# Nanobody swaps against a Zn-dependent hydrolase

The nanobody covered a patch of helices and loops on a Zn-dependent hydrolase with a beta-lactamase-like fold, from the Terrabacteria group. This surface mixed hydrophobic side chains with glutamates and accessible backbone. All structures and binding effects described here were computed, and only experiments could confirm them.

Target sequence: MPEIKWLGHGCFRIRGREAVILMDPVPPESGYTMARQQADIVTFSHAEDAEGPVLDQLQPGFRAVTGPGEYEIREVFITGIRTHAKSGAAEPRGYNTVYVVEFEDLVFCHLGDLDHALTEEQAESLNQIDILFIPVGGPPTLNAVQAVEVIGQLEPSVVIPMQFRTAEGDHQRETLERFLKEMGVDESEPVDRFSVKKSDLGESMRVVVLHP

Starting nanobody: EVQLVESGGGLVQPGGSLRLSCAASGVNFKLSPMGWFRQAPGKGREFVATHPNEYSSRRTNYADSVKGRFTISRDNAGNSVYLQMNSLRAEDTAVYYCLFKDRFPFRGKPGSEYWGQGTQVTVSS

The predicted pose of the binder on its target:
Amino acid sequence: MPEIKWLGHGCFRIRGREAVILMDPVPPESGYTMARQQADIVTFSHAEDAEGPVLDQLQPGFRAVTGPGEYEIREVFITGIRTHAKSGAAEPRGYNTVYVVEFEDLVFCHLGDLDHALTEEQAESLNQIDILFIPVGGPPTLNAVQAVEVIGQLEPSVVIPMQFRTAEGDHQRETLERFLKEMGVDESEPVDRFSVKKSDLGESMRVVVLHP
Amino acid sequence: EVQLVESGGGLVQPGGSLRLSCAASGVNFKLSPMGWFRQAPGKGREFVATHPNEYSSRRTNYADSVKGRFTISRDNAGNSVYLQMNSLRAEDTAVYYCLFKDRFPFRGKPGSEYWGQGTQVTVSS
């Protein structure tokens, strides 16, 4: 069963039997330091990052996924869906790609730097998500109130918050406590890694907080 | 503590209408399903309608026997759920129960279902 580790900000590593997937390698300005990573597949919510400084921390030989479309790589099926900054000024890069990753019978969704609620059409195209990686730390991404709205639109089985303030980085972002309060969830102990198989998921929704 | 209080039941003639209300307290209901079940004399509880959460209306479901006649809705604050019942028939006679299904398994509340005490609806010619 795949193992999920949070490397900070929006960066997650999913390790499974057939592949290692790295999503949104840690940007240098986040405050996190990412150790050099080896992965088979790297997704980039912002295409320009695939040619930027994060490449210094990636071992060569990965397949880069840099935008919308459908991809099949090493038994991993990836769909990229483009979103735009709502105001045009909220994110200086303008475009964001949401990735749906089908891997080892699980459906992962990484929202990247999403900054507003989804359209009805977008929410319909993102149905049946098992594990959602969602920004909750406020501008330039979703704040806690907006994150709850998106979670209600998508109804994932597992919610993994990202891009909130930690001791290690994102020091100017909103706190995890604000998000948990808005969700109506008691604070839980963060874990270093998360693994689950499809058969262990029910109709309940879980919030899983990872350590960077 | 979760409390669900139904109201709005009563006696009505066939073809009439009633509006049931369920006031909920003690939890945040925004992301959790709420719904209605009913129990006719001598029968088990049967599903009537469910409303998934404040942000998603595409998962509102109805039993085939009430589709087109009953409408479930939710207060924008997420504290109450309603059942508008139109074109009532004798077979709609039952005790109607409000259901809250807590979607978040927190300490002390893992995936629990909560039921109201019920409100009687009688459709009599």
């Amino acid at each position: 069963m795949p193992e999920i580790k949070w490397l900070g900000h929006g960066c997650f590593r999913i390790r499974g039997r057939e592949a290692v997937i790295l999503m949104d390698p840690v940007p240098p300005e986040s405050g996190y330091t990412m150790a050099r990573q080896q992965a088979d597949i790297v997704t980039f919510s912002h295409a320009e990052d695939a040619e930027g400084p994060v490449l210094d921390q990636l071992q060569p030989g990965f397949r880069a996924v840099t935008g919308p479309g459908e991809y099949e790589i090493r038994e991993v099926f990836i769909t990229g869906i483009r979103t735009h900054a709502k105001s045009g000024a909220a994110e200086p890069r303008g475009y964001n790609t949401v990735y749906v990753v089908e891997f080892e019978d699980l459906v992962f969704c990484h929202l990247g730097d999403l900054d507003h609620a989804l359209t009805e059409e977008q929410a319909e195209s993102l149905n049946q998500i098992d594990i959602l990686f969602i920004p909750v730390g406020g501008p330039p991404t979703l704040n806690a109130v907006q994150a709850v709205e998106v979670i209600g639109q998508l109804e994932p089985s597992v919610v993994i918050p990202m891009q909130f303030r930690t001791a290690e980085g994102d020091h100017q972002r909103e706190t995890l406590e604000r998000f948990l309060k808005e969700m109506g969830v008691d604070e839980s102990e963060p874990v270093d890694r998360f693994s689950v198989k499809k058969s262990d998921l029910g109709e309940s929704m879980r919030v899983v907080v990872l350590h960077p | 503590e979760v409390q669900l209080v139904e109201s709005g039941g009563g006696l009505v003639q066939p073809g009439g209408s009633l509006r049931l209300s369920c006031a909920a307290s003690g939890v945040n209901f925004k992301l959790s399903p709420m719904g209605w079940f009913r129990q006719a004399p001598g029968k088990g509880r049967e599903f009537v309608a469910t409303h998934p959460n404040e942000y998603s209306s595409r998962r509102t479901n109805y039993a085939d026997s009430v589709k087109g006649r009953f409408t479930i809705s939710r207060d924008n604050a997420g504290n109450s759920v309603y059942l508008q019942m139109n074109s009532l028939r004798a077979e709609d006679t039952a005790v109607y129960y409000c259901l809250f299904k807590d979607r978040f398994p927190f300490r002390g509340k893992p995936g629990s279902e909560y039921w109201g005490q019920g409100t009687q609806v009688t459709v009599s010619s």

Numbering is sequential along each chain and follows no antibody scheme. Each candidate was built from the best design so far, the baseline, and compared with it.

## F104→I + P105→E

In CDR3, F104 rested against target M183, V185 and M205, and P105 against target S204. Predicted affinity rose with the two swaps, which entered the baseline. I104 kept the V185 and M205 contacts, while E105 added packing on target R206 and a backbone hydrogen bond to M205. Proline lacks a backbone NH, so replacing it may have allowed that bond, although neither swap was tested alone.

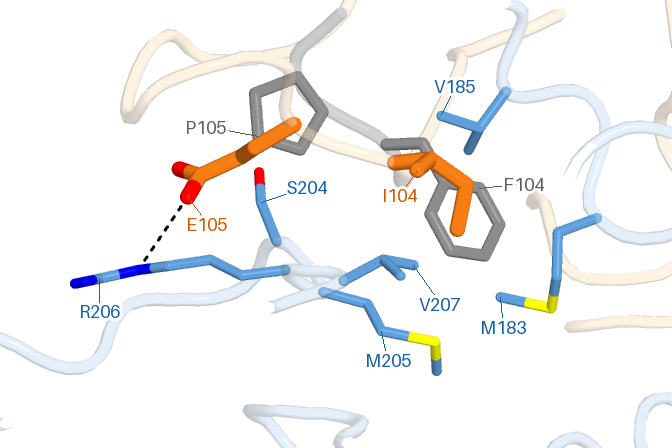
F104→I + P105→E near target M183, V185, M205 and R206, with old side chains gray, new ones orange and target residues blue. Each close-up shows one of several predicted models, with close polar atoms joined by dashes; some don't hold up in repeat predictions, and the text doesn't count them.

## F106→R + R107→G

Further along CDR3, F106 lay against target V185, and R107 grazed target E187. This pair was predicted to be advantageous and was carried forward. R106 hydrogen-bonded to the backbone of target G184, whereas G107 made no lasting contact. The new bond or greater loop flexibility could explain the gain.

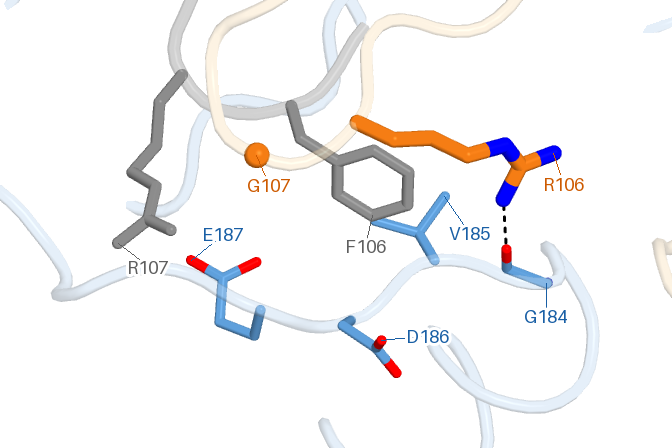
F106→R + R107→G beside target G184, V185 and E187.

## K30→R + L31→W

In CDR1, K30 formed a salt bridge with target E182, and L31 nestled against target V148, I151 and M183. Predicted affinity fell sharply, leaving the baseline unchanged. R30 lost the bridge, and W31 touched target M205 instead of I151. Lost charge pairing, an oversized ring or both were plausible causes.

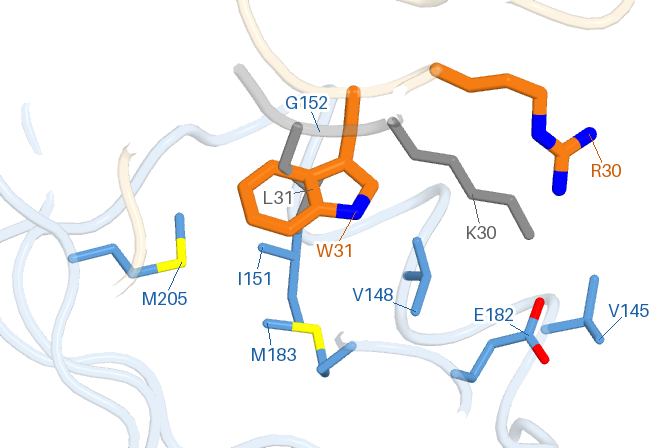
K30→R + L31→W near target V148, I151, E182 and M183.

## N53→H

N53 in CDR2 hydrogen-bonded to target E155 and the backbone of target G152. Histidine was predicted to be damaging and was not kept. It still bonded to E155 but only packed against G152, suggesting that the backbone bond mattered.

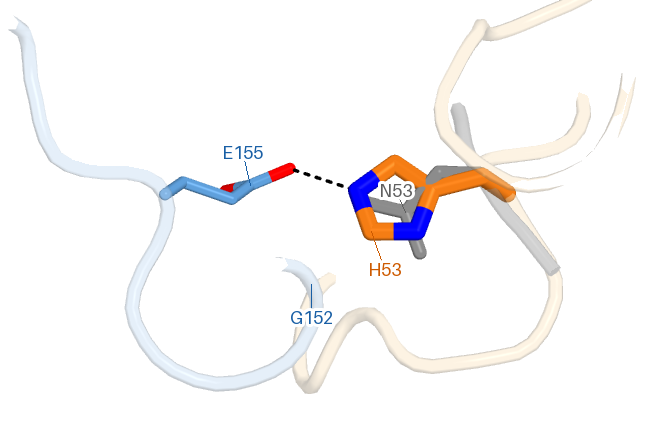
N53→H beside target G152 and E155.

## S56→N

S56, also in CDR2, only brushed target G152. With asparagine, predicted affinity rose, and the swap joined the baseline. N56 hydrogen-bonded to target E155, probably because its amide reached farther than the serine hydroxyl.

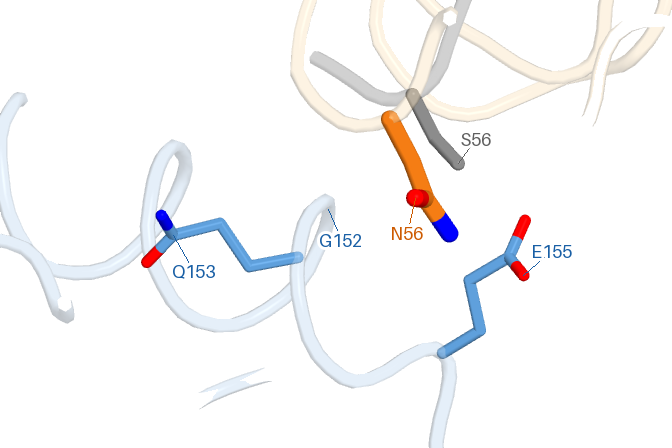
S56→N near target G152, Q153 and E155.

## N28→T + N56→S

N28 in CDR1 hydrogen-bonded to the backbone of target E182, and N56 to target E155. The pair was predicted to be tolerated, and the baseline stayed. Both bonds disappeared, while binder R58 gained one to the backbone of target Q153. That may have compensated, but the contacts did not clearly explain why undoing the previous gain went unpenalized.

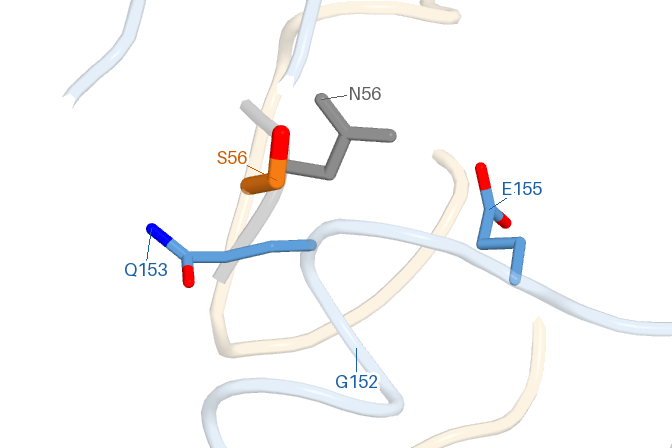
N56→S near target G152, Q153 and E155.

## I104→L

In this baseline, I104 of CDR3 made only glancing contact with target M183, V185 and M205. Predicted affinity held steady with leucine, which was not adopted. L104 packed against V185 and M205, but binder R58 lost a salt bridge to target E124, possibly offsetting the closer fit.

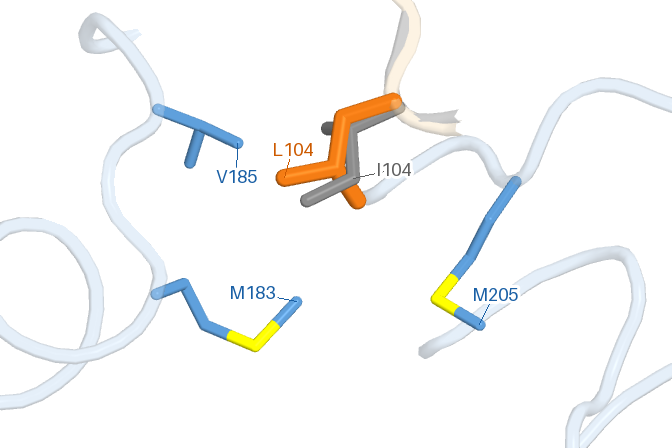
I104→L beside target M183, V185 and M205.

## N53→T + Y55→F

Within CDR2, N53 bonded to target G152 and E155, while Y55 lay across target V148, E149 and G152. A steep fall in predicted affinity ruled this candidate out. F55 preserved the ring's contacts, but T53 lost both hydrogen bonds. Position 53 was thus the likelier cause, though a role for the tyrosine hydroxyl was not excluded.

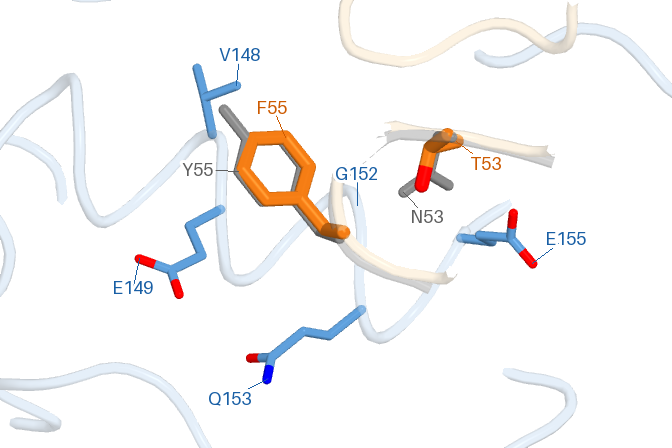
N53→T + Y55→F near target V148, E149, G152 and E155.

## E105→T + R106→K

In CDR3, E105 now formed a salt bridge with target R206 alongside its backbone bond to target M205, and binder R106 bonded to target G184. Predicted affinity fell, and both swaps were dropped. T105 added a second bond to the M205 backbone but lacked the bridge, and K106 scarcely reached G184. Either loss could have outweighed the extra bond.

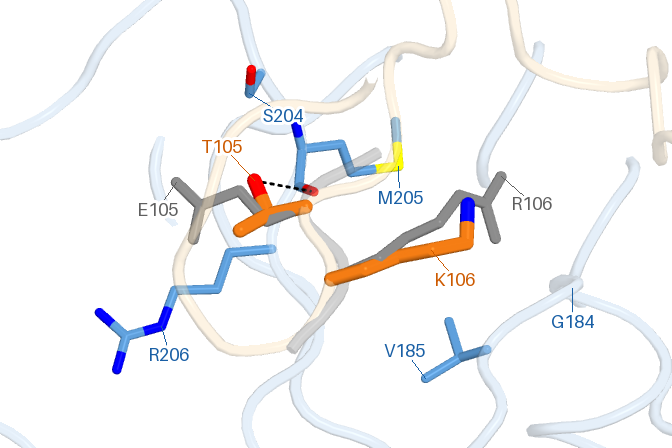
E105→T + R106→K near target G184, M205 and R206.

## Y55→L + E105→Q

Y55 in CDR2 covered target V148, E149 and G152, while E105 in CDR3 engaged target M205 and R206. Together the swaps were predicted to be severely damaging and were discarded. L55 no longer reached V148, and neutral Q105 kept the backbone bond without the salt bridge. Reduced helix coverage and the missing charge may both have contributed.

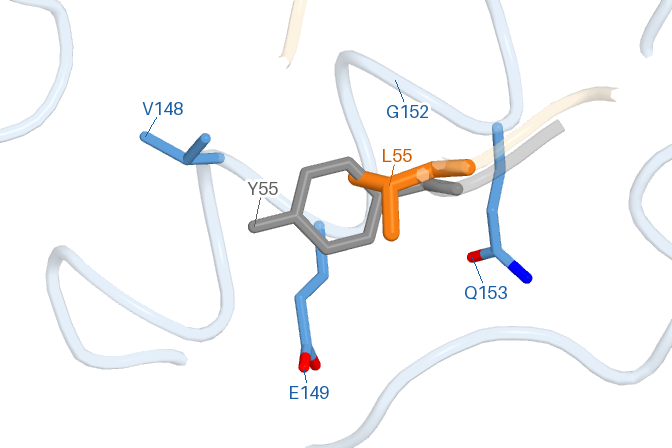
Y55→L beside target V148, E149 and G152.

## N53→R

Arginine replaced the CDR2 asparagine that linked target G152 and E155. Predicted affinity fell steeply, so N53 remained. R53 could not be placed reliably, leaving no contacts to explain the result. Its long side chain may have fitted poorly so close to the helix, despite the nearby negative charge.

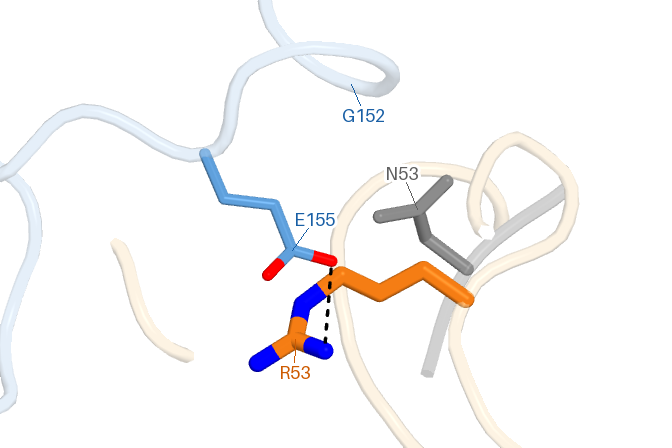
N53→R near target G152 and E155.

## R103→Y

R103 in CDR3 made a salt bridge with target E155 and a backbone hydrogen bond with target M205. With tyrosine, predicted affinity fell and the baseline stood. Y103 kept the backbone bond and packed against target E203 and M205, which apparently could not replace the lost bridge.

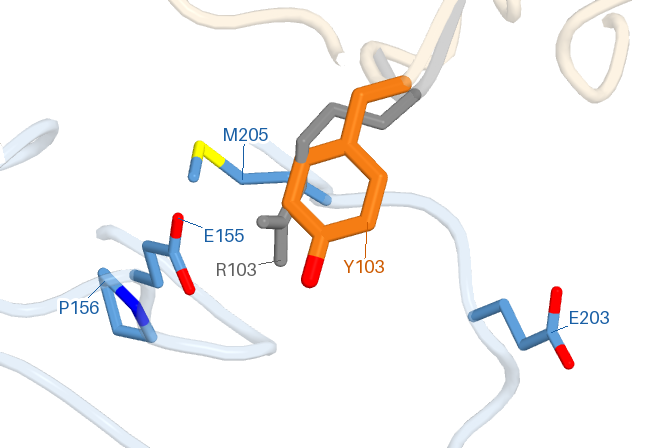
R103→Y near target E155, E203 and M205.

## N28→S + R103→K

N28 in CDR1 bonded to the backbone of target E182, while R103 in CDR3 held target E155 and M205. These swaps were predicted to be tolerated but were not carried forward. S28 had no stable partner, whereas K103 preserved both the salt bridge and the backbone bond. Lysine's charge seemed sufficient, and the N28 bond dispensable.

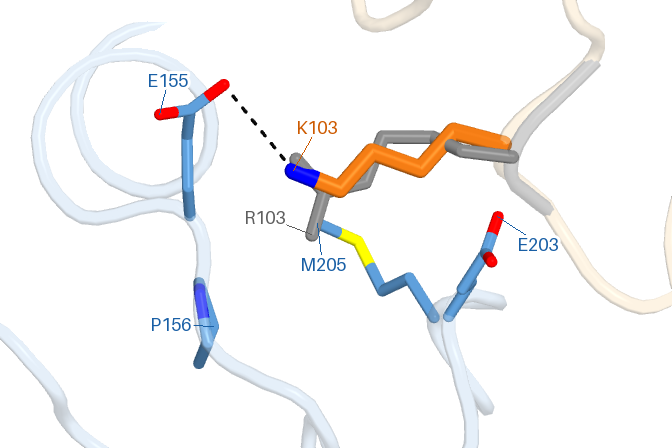
R103→K near target E155, E203 and M205.

## R103→H

This candidate put histidine in place of the same CDR3 arginine, the partner of target E155 and M205. The swap was predicted to be damaging and was set aside. H103 retained only the backbone bond, probably because histidine is shorter and usually uncharged.

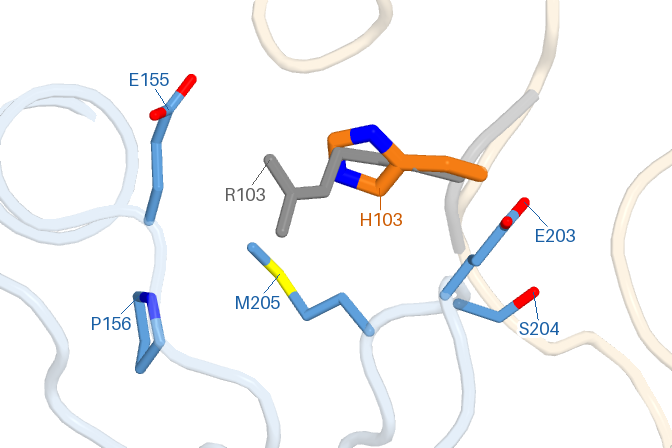
R103→H near target E155, S204 and M205.

## L31→Y + R58→Y

L31 in CDR1 sat against target V148, I151 and M183, and R58 in CDR2 formed a salt bridge with target E124. Predicted affinity fell far below the baseline. Y31 retained only V148, while Y58 leaned on target E120 and E124 without charge pairing. As with tryptophan, a large ring may have suited position 31 poorly, but neither ring was tested alone.

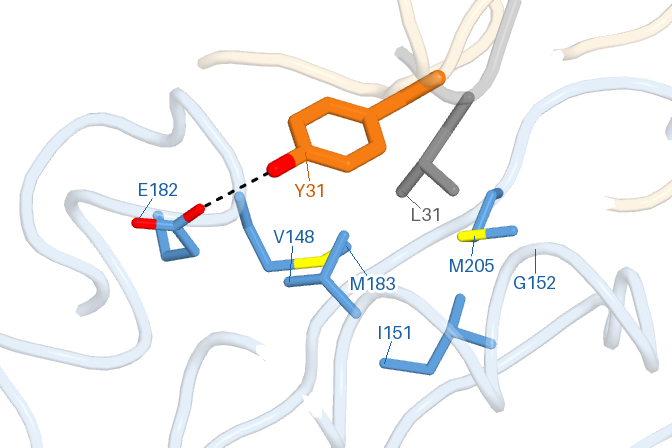
L31→Y near target V148, I151 and M183.

## F104→I + P105→E + F106→R + R107→G + S56→N

The best design carried these five swaps. Its predicted affinity was far above that of the start, and its interface was modelled with moderate confidence.

Final nanobody: EVQLVESGGGLVQPGGSLRLSCAASGVNFKLSPMGWFRQAPGKGREFVATHPNEYNSRRTNYADSVKGRFTISRDNAGNSVYLQMNSLRAEDTAVYYCLFKDRIERGGKPGSEYWGQGTQVTVSS

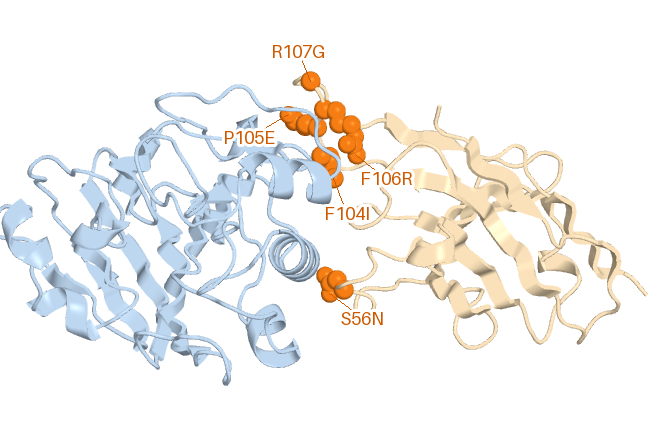
The final complex, with the target pale blue, the binder pale orange and side chains differing from the start as orange spheres.

Overall, the predictions favored surrounding target E155 with binder hydrogen-bond donors and positive charges: asparagine at 53, arginine or lysine at 103 and, less certainly, asparagine at 56. Binder R59 also paired with E155 but was never varied. Single swaps argued against histidine or arginine at 53, and tyrosine or histidine at 103.

More tentatively, paired swaps favored a binder with leucine at 31 for the hydrophobic patch, an aromatic ring at 55 over the helix, glutamate at 105 opposite target R206, and arginine at 106 for the target G184 backbone. Binder positions 28 and 104 accepted conservative changes. Designs that combined a bulky ring at 31 with loss of the binder's K30 or R58 salt bridge were strongly disfavored.